The target is a YdhG-like domain-containing protein from Hyphomicrobiales.

Target sequence: MNKTVNDYITGLSGTPADVAKGLHGAILAAGGTKDSVKWGHPIYEAGGPVCLIKAAKDHVTLGFWRGADMLDLDPRLAKGGGKGDMAFIKVKALGEVDLAQMARLVARGIALNVEKGDPFKS

Starting nanobody (VHH), numbered sequentially along the chain: EVQLVESGGGLVQPGGSLTLSCAASGFTFEEETMAWYRQAPGKKRELVAGIGSGGEQVYMDSVKGRFTISRDNAKNSVYLQMNSLRAEDTAVYYCAALVLSPRPGYYWGQGTLVTVSS

Every structure and binding outcome here is a computational prediction, and none comes from an experiment.

The first candidate is T33P in CDR1, where the binder's threonine rests against target W39. With T33P installed, the nanobody is predicted to be a poorer binder than the starting design, which remains the incumbent. The variant cannot be placed reliably on the target. Proline removes a backbone NH and restricts the chain, so it may distort the stretch that meets the tryptophan.

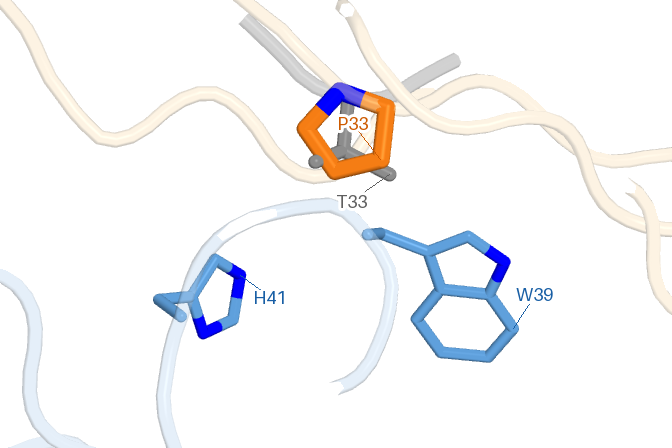
T33P beside target W39 and H41, with the old side chain in gray, the new one in orange and target residues in blue. The close-ups each come from a single predicted structure, whose polar contacts are dashed; some don't hold up in repeat predictions, and the text doesn't count them.

G105L puts a leucine in CDR3, at a glycine that only grazes target G80, G81 and F88. Computed affinity decreases relative to the incumbent, and no dependable binding geometry emerges. Light contact need not mean spare room: glycine may be what lets this loop lie close to the target's backbone.

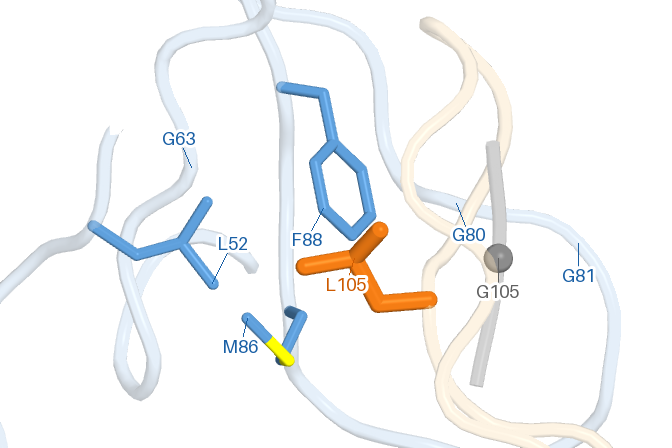
G105L laid onto the earlier design's pose, near target G80, G81, M86 and F88.

P104Y and G105M change adjacent CDR3 residues. The proline lies against target F88 and makes a backbone hydrogen bond with target G81, while the glycine skims the same patch. Under this pair, predicted affinity goes down. There is no trustworthy complex to inspect. Two bulky side chains could crowd or reshape the loop, but their effects cannot be separated here.

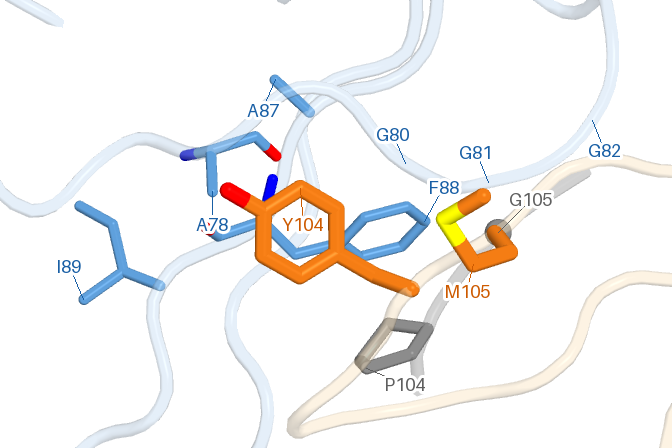
P104Y and G105M overlaid on the earlier pose, with target G80, G81, G82 and F88.

In CDR2, G50V adds a branched side chain where glycine has only marginal contact with target W39. With valine installed, the design is expected to be an inferior binder, and its placement is uncertain. One possibility is that the tryptophan needs the space that glycine leaves open.

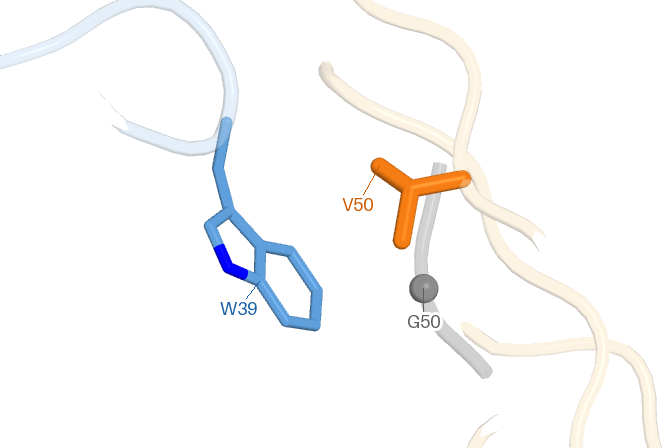
G50V next to target W39.

G50M replaces the same glycine at the edge of target W39 with a longer, more flexible residue. Modelled affinity is lower than the incumbent's, again without a reliable complex. Since both branched and unbranched hydrophobic residues lose, added bulk itself is a plausible problem at binder position 50.

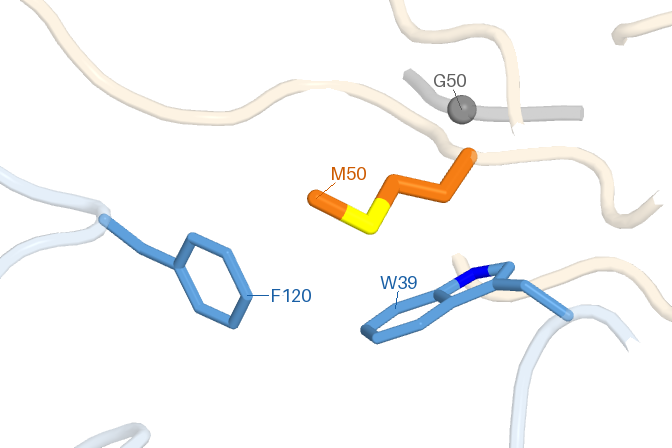
G50M with target W39 and F120.

The next candidate combines P104F and Y107V in CDR3. The proline contacts target G81 and F88, and the tyrosine lies over target G81 and G82. Under these edits, computed affinity falls, and the binding geometry is unresolved. Valine would cover the glycines' exposed backbone less well than a flat ring, and phenylalanine would give up proline's rigidity. Either could contribute.

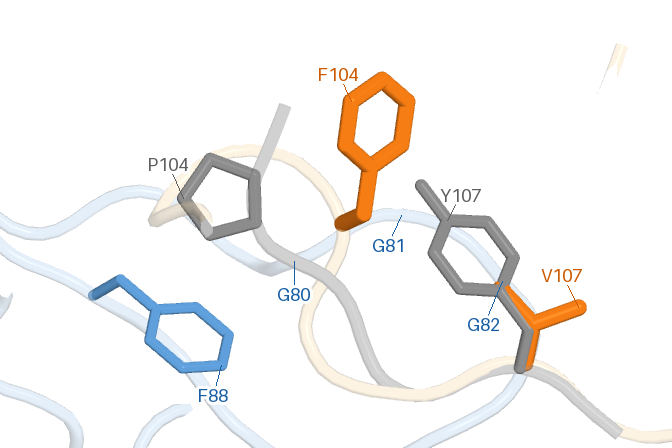
P104F and Y107V placed on the earlier pose, alongside target G80, G81, G82 and F88.

P104L changes only the proline, with its backbone bond to target G81 and its contact with target F88. With leucine there, the prediction is a weaker binder, for which no clear pose appears. Leucine is also nonpolar, which suggests that proline offers something more, perhaps its compact shape or its constraint on the loop.

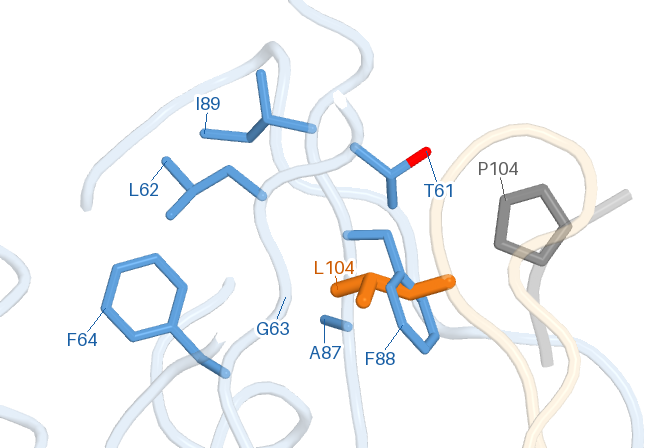
P104L superimposed on the earlier pose, near target T61, G63 and F88.

G52K and L98I come together. Binder G52 in CDR2 brushes target W39, and binder L98 in CDR3 sits against target M86. The variant's predicted affinity is reduced relative to the incumbent, and its contacts cannot be assigned. Lysine may crowd the tryptophan, or isoleucine's branch near the backbone may fit poorly, but neither edit is tested alone.

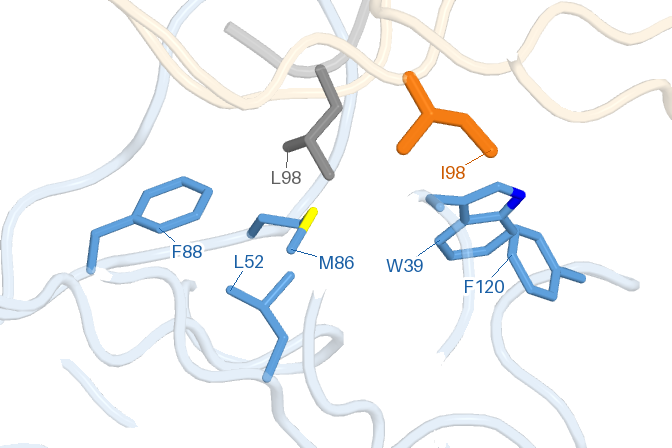
L98I among target W39, L52, M86, F88 and F120.

Y106L replaces a CDR3 tyrosine whose backbone hydrogen-bonds to the backbone of target G81, K83 and G84. Under Y106L, predicted affinity goes up sharply, and this candidate becomes the incumbent. Of those bonds, the leucine keeps only the one to G84, but it now packs against target M86. A likely reading is that an aliphatic side chain fits the nonpolar methionine well enough to outweigh the lost backbone bonds.

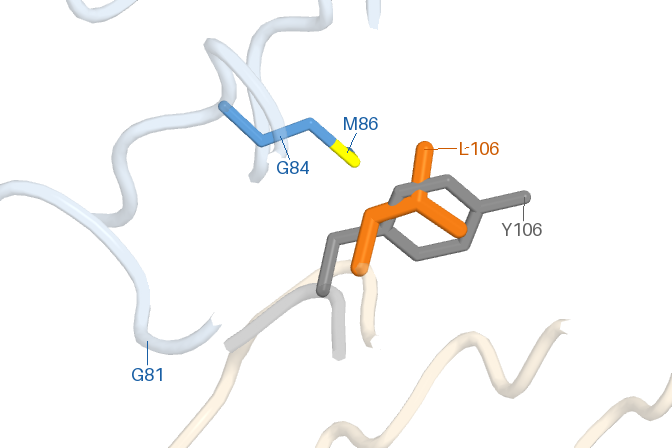
Y106L with target G81, G84 and M86.

On the Y106L background, G105D puts an acid at the glycine that lightly contacts target G80, G81 and F88. With aspartate installed, the model gives a far poorer binder and no credible complex. Burying a charge there could be costly. However, leucine also loses at this position, so the simpler inference is a need for glycine's small size or backbone freedom.

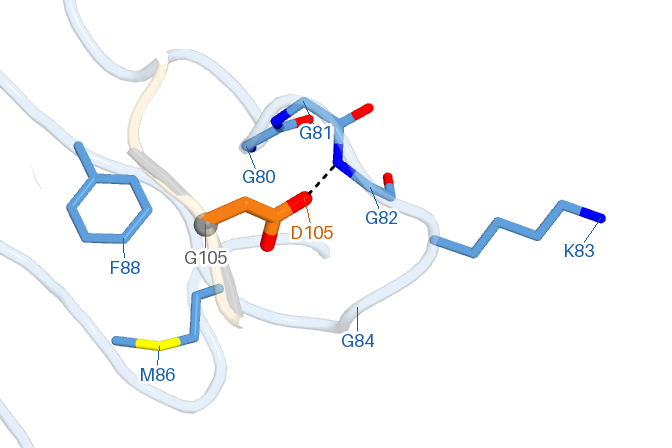
G105D beside target G80 through G84, M86 and F88.

L98Y swaps the CDR3 leucine that meets target M86 for an aromatic residue. Computed affinity drops far below the incumbent's, and the variant has no well-defined placement. Tyrosine is longer and stiffer, with a polar tip, and probably cannot fit the nonpolar space that leucine occupies.

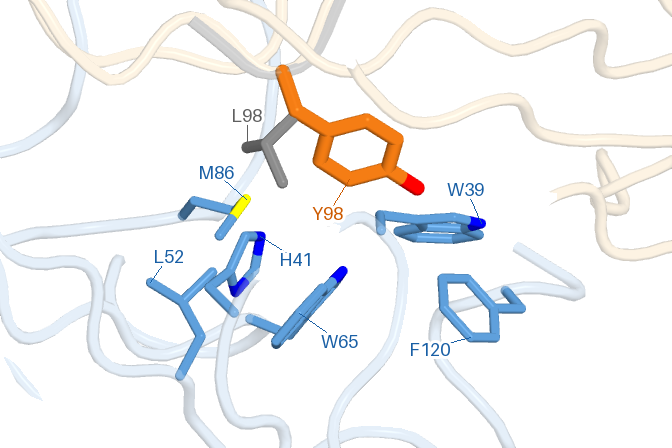
L98Y surrounded by target W39, L52, W65, M86 and F120.

L100G removes a CDR3 side chain that, in the incumbent, touches target L52, K54 and F88. Under this edit, expected affinity falls steeply. No convincing pose remains. The likely cost is lost hydrophobic cover over the target's strands, possibly compounded by a floppier loop.

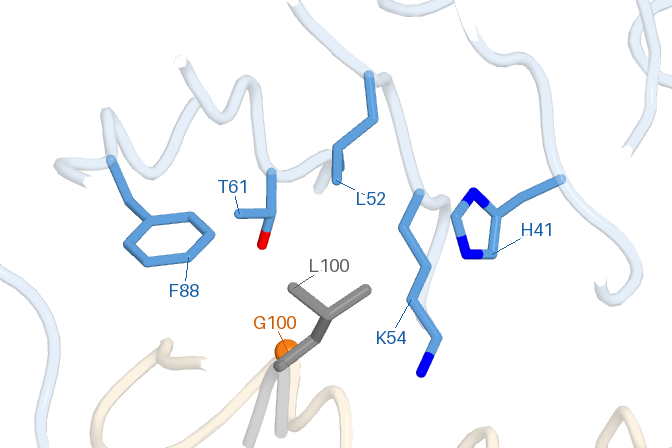
L100G facing target H41, L52, K54, T61 and F88.

V58S puts a small polar residue in CDR2, where valine leans on target W39. With V58S installed, the nanobody is predicted to be a far superior binder, so the incumbent now carries Y106L and V58S. The serine hydrogen-bonds to W39, and binder L98 gains contact with target L52. Tryptophan is largely hydrophobic but has polar groups too, including its ring NH, and a well-placed hydroxyl may serve it better than more packing. The added L98 contact hints that the interface also seats a little differently.

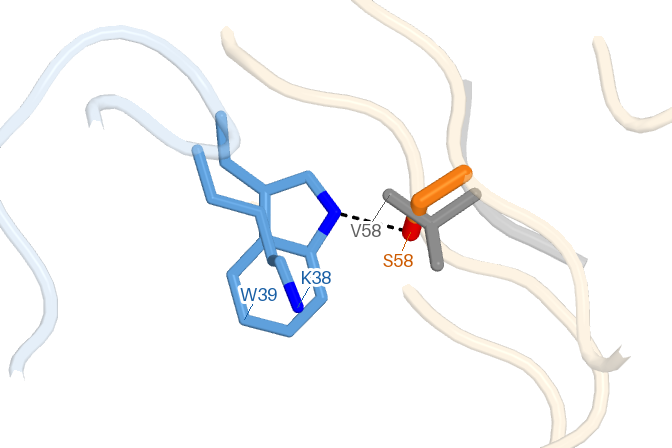
V58S near target K38 and W39.

G54R adds a long, positively charged side chain at a CDR2 glycine with no consistent target contact. Modelled affinity roughly matches the incumbent's, and the edit is not kept. The arginine finds no lasting partner either, presumably because it faces solvent.

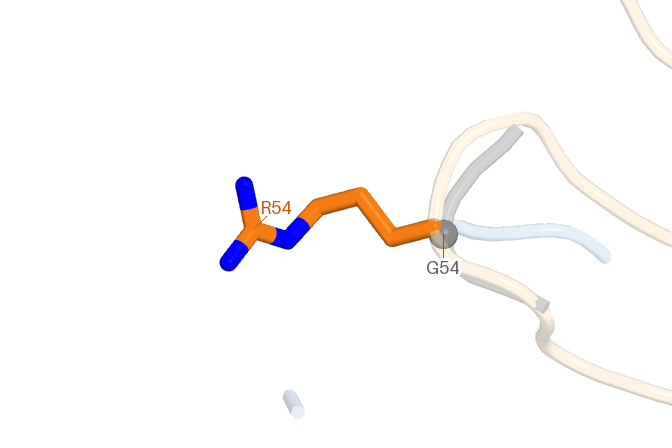
G54R, with no target residue close enough to be drawn.

E56D shortens a CDR2 acid that rests on target W39. Under E56D, predicted affinity holds about steady, leaving the incumbent in place. Aspartate retains the packing and adds a hydrogen bond to the W39 backbone, while binder L100 picks up target H41. The contacts do not explain why these additions bring no clear gain.

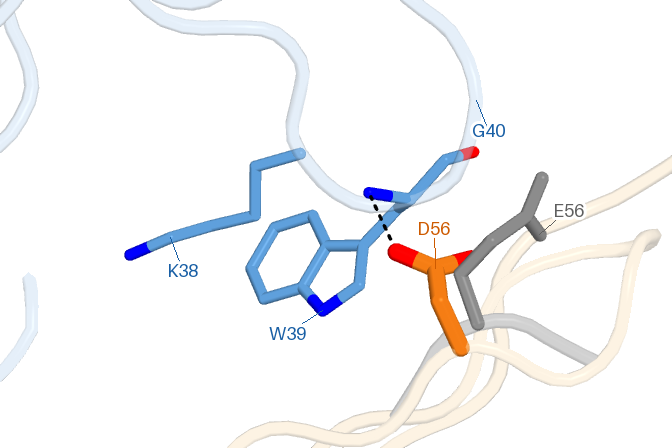
E56D with target K38, W39 and G40.

E31D makes the same shortening in CDR1, at a residue linked to target K54 by a backbone hydrogen bond. With it installed, the design is expected to be a roughly equivalent binder, and the incumbent stays. The bond survives, as seems reasonable for an interaction that depends little on side-chain length. Binder L98 loses contact with target L52, and binder L106 with target M86, at no evident cost, which cautions against leaning too hard on any single contact.

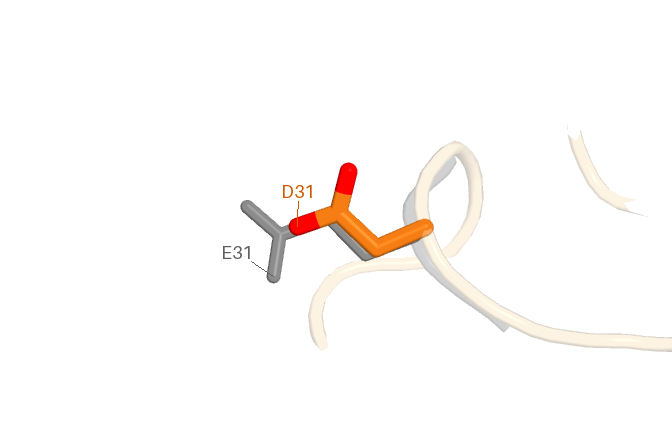
E31D, with no target residue within drawing range.

G52I and L106I introduce two isoleucines. The CDR2 glycine sits at the fringe of target W39, while the CDR3 leucine packs against target M86 and bonds to the backbone of target G84. This variant's computed affinity is greatly decreased relative to the incumbent, and its pose is unreliable. Bulk near the tryptophan or altered branching near the methionine could be responsible. Both candidates that replace binder G52 lose, but each carries a second edit.

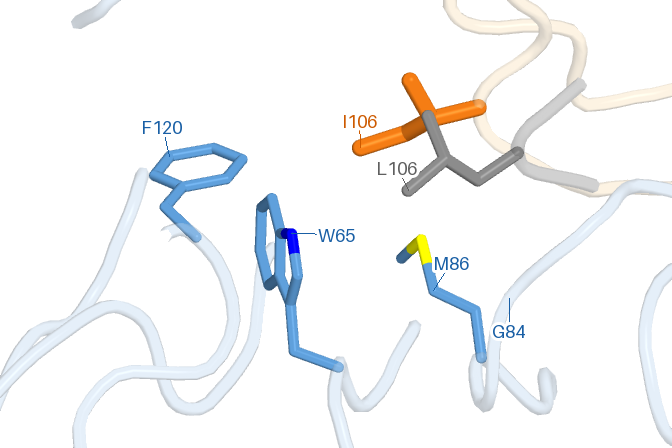
L106I near target W65, G84, M86 and F120.

P104Y now appears alone, replacing the proline that lies on target F88 and bonds to target G81. Under this edit, predicted affinity goes down a long way. The tyrosine keeps both interactions, hydrogen-bonds to target H59 and packs against target T61 and K90. Binder L100 gains target H41, and binder L106 gains backbone bonds to target G81 and K83, while binder L98 loses target L52. These richer contacts do not account for the result. Every candidate that replaces P104 loses, which suggests that proline helps hold CDR3 in a suitable shape.

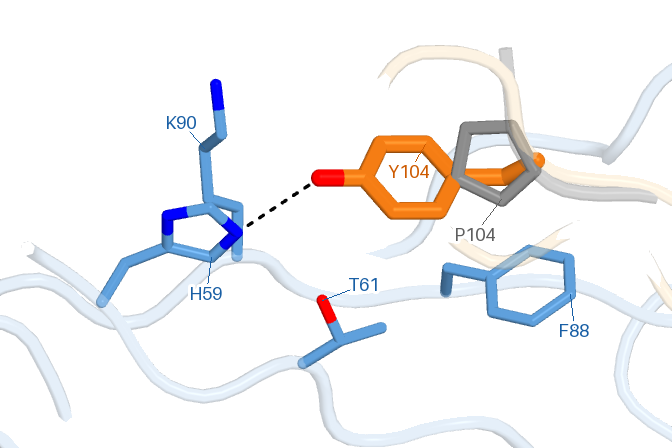
P104Y with target H59, T61, F88 and K90.

T33V and P102E pair an edit at the CDR1 threonine touching target W39 with one at a CDR3 proline that has no stable target contact. With both installed, the nanobody is predicted to be a better binder and becomes the incumbent. Valine still packs against W39, and the glutamate finds no regular partner. Binder L100 gains target H41, while binder E31 loses its bond to target K54 and binder L98 its contact with target L52. Unlike proline, valine keeps threonine's shape and backbone NH, and its less polar surface may suit the tryptophan ring. P102E could instead act through loop geometry or charge, so neither edit gets the credit alone.

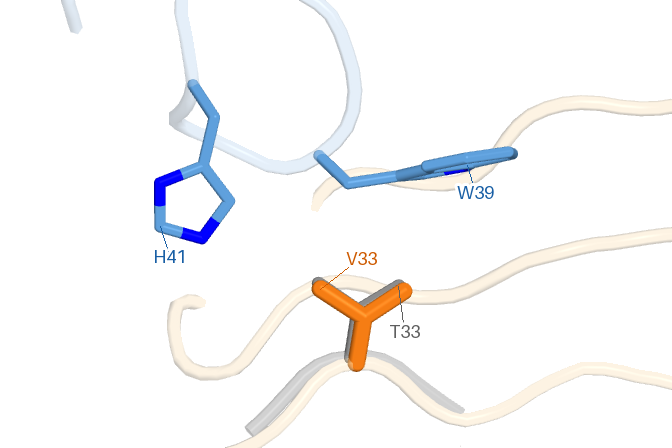
T33V beside target W39 and H41.

That candidate is the best overall. It carries T33V, V58S, P102E and Y106L, has a confidently modelled interface, and is predicted to bind far better than the start.

Final sequence: EVQLVESGGGLVQPGGSLTLSCAASGFTFEEEVMAWYRQAPGKKRELVAGIGSGGEQSYMDSVKGRFTISRDNAKNSVYLQMNSLRAEDTAVYYCAALVLSERPGLYWGQGTLVTVSS

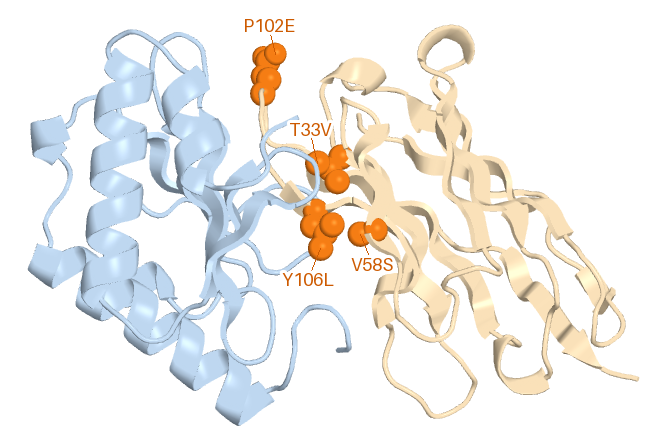
The whole final complex, with the target in pale blue, the binder in pale orange and side chains that differ from the start as orange spheres.

For this target, the predictions favor a binder that surrounds target W39 with modest nonpolar side chains, V33 and framework L47, plus a small hydrogen-bonding partner, S58. In CDR3 they favor leucines: L98 against target W65 and M86, L100 across target H41, L52, K54 and F88, and L106 against target M86. Binder S101 adds a hydrogen bond to target K54. The target's glycine-rich loop is held by backbone bonds from binder P104 and L106 and covered by binder Y107, while framework residues K44 through L47 meet the target's tail, F120 through S122.

The predictions also favor keeping glycine at binder positions 50 and 105, and less certainly at 52, along with proline at 104. They argue against proline at 33, tyrosine at 98 and stripping the side chain from 100. The edits tried at binder positions 31, 54 and 56 make little difference, and extra contacts alone are no sign of higher predicted affinity.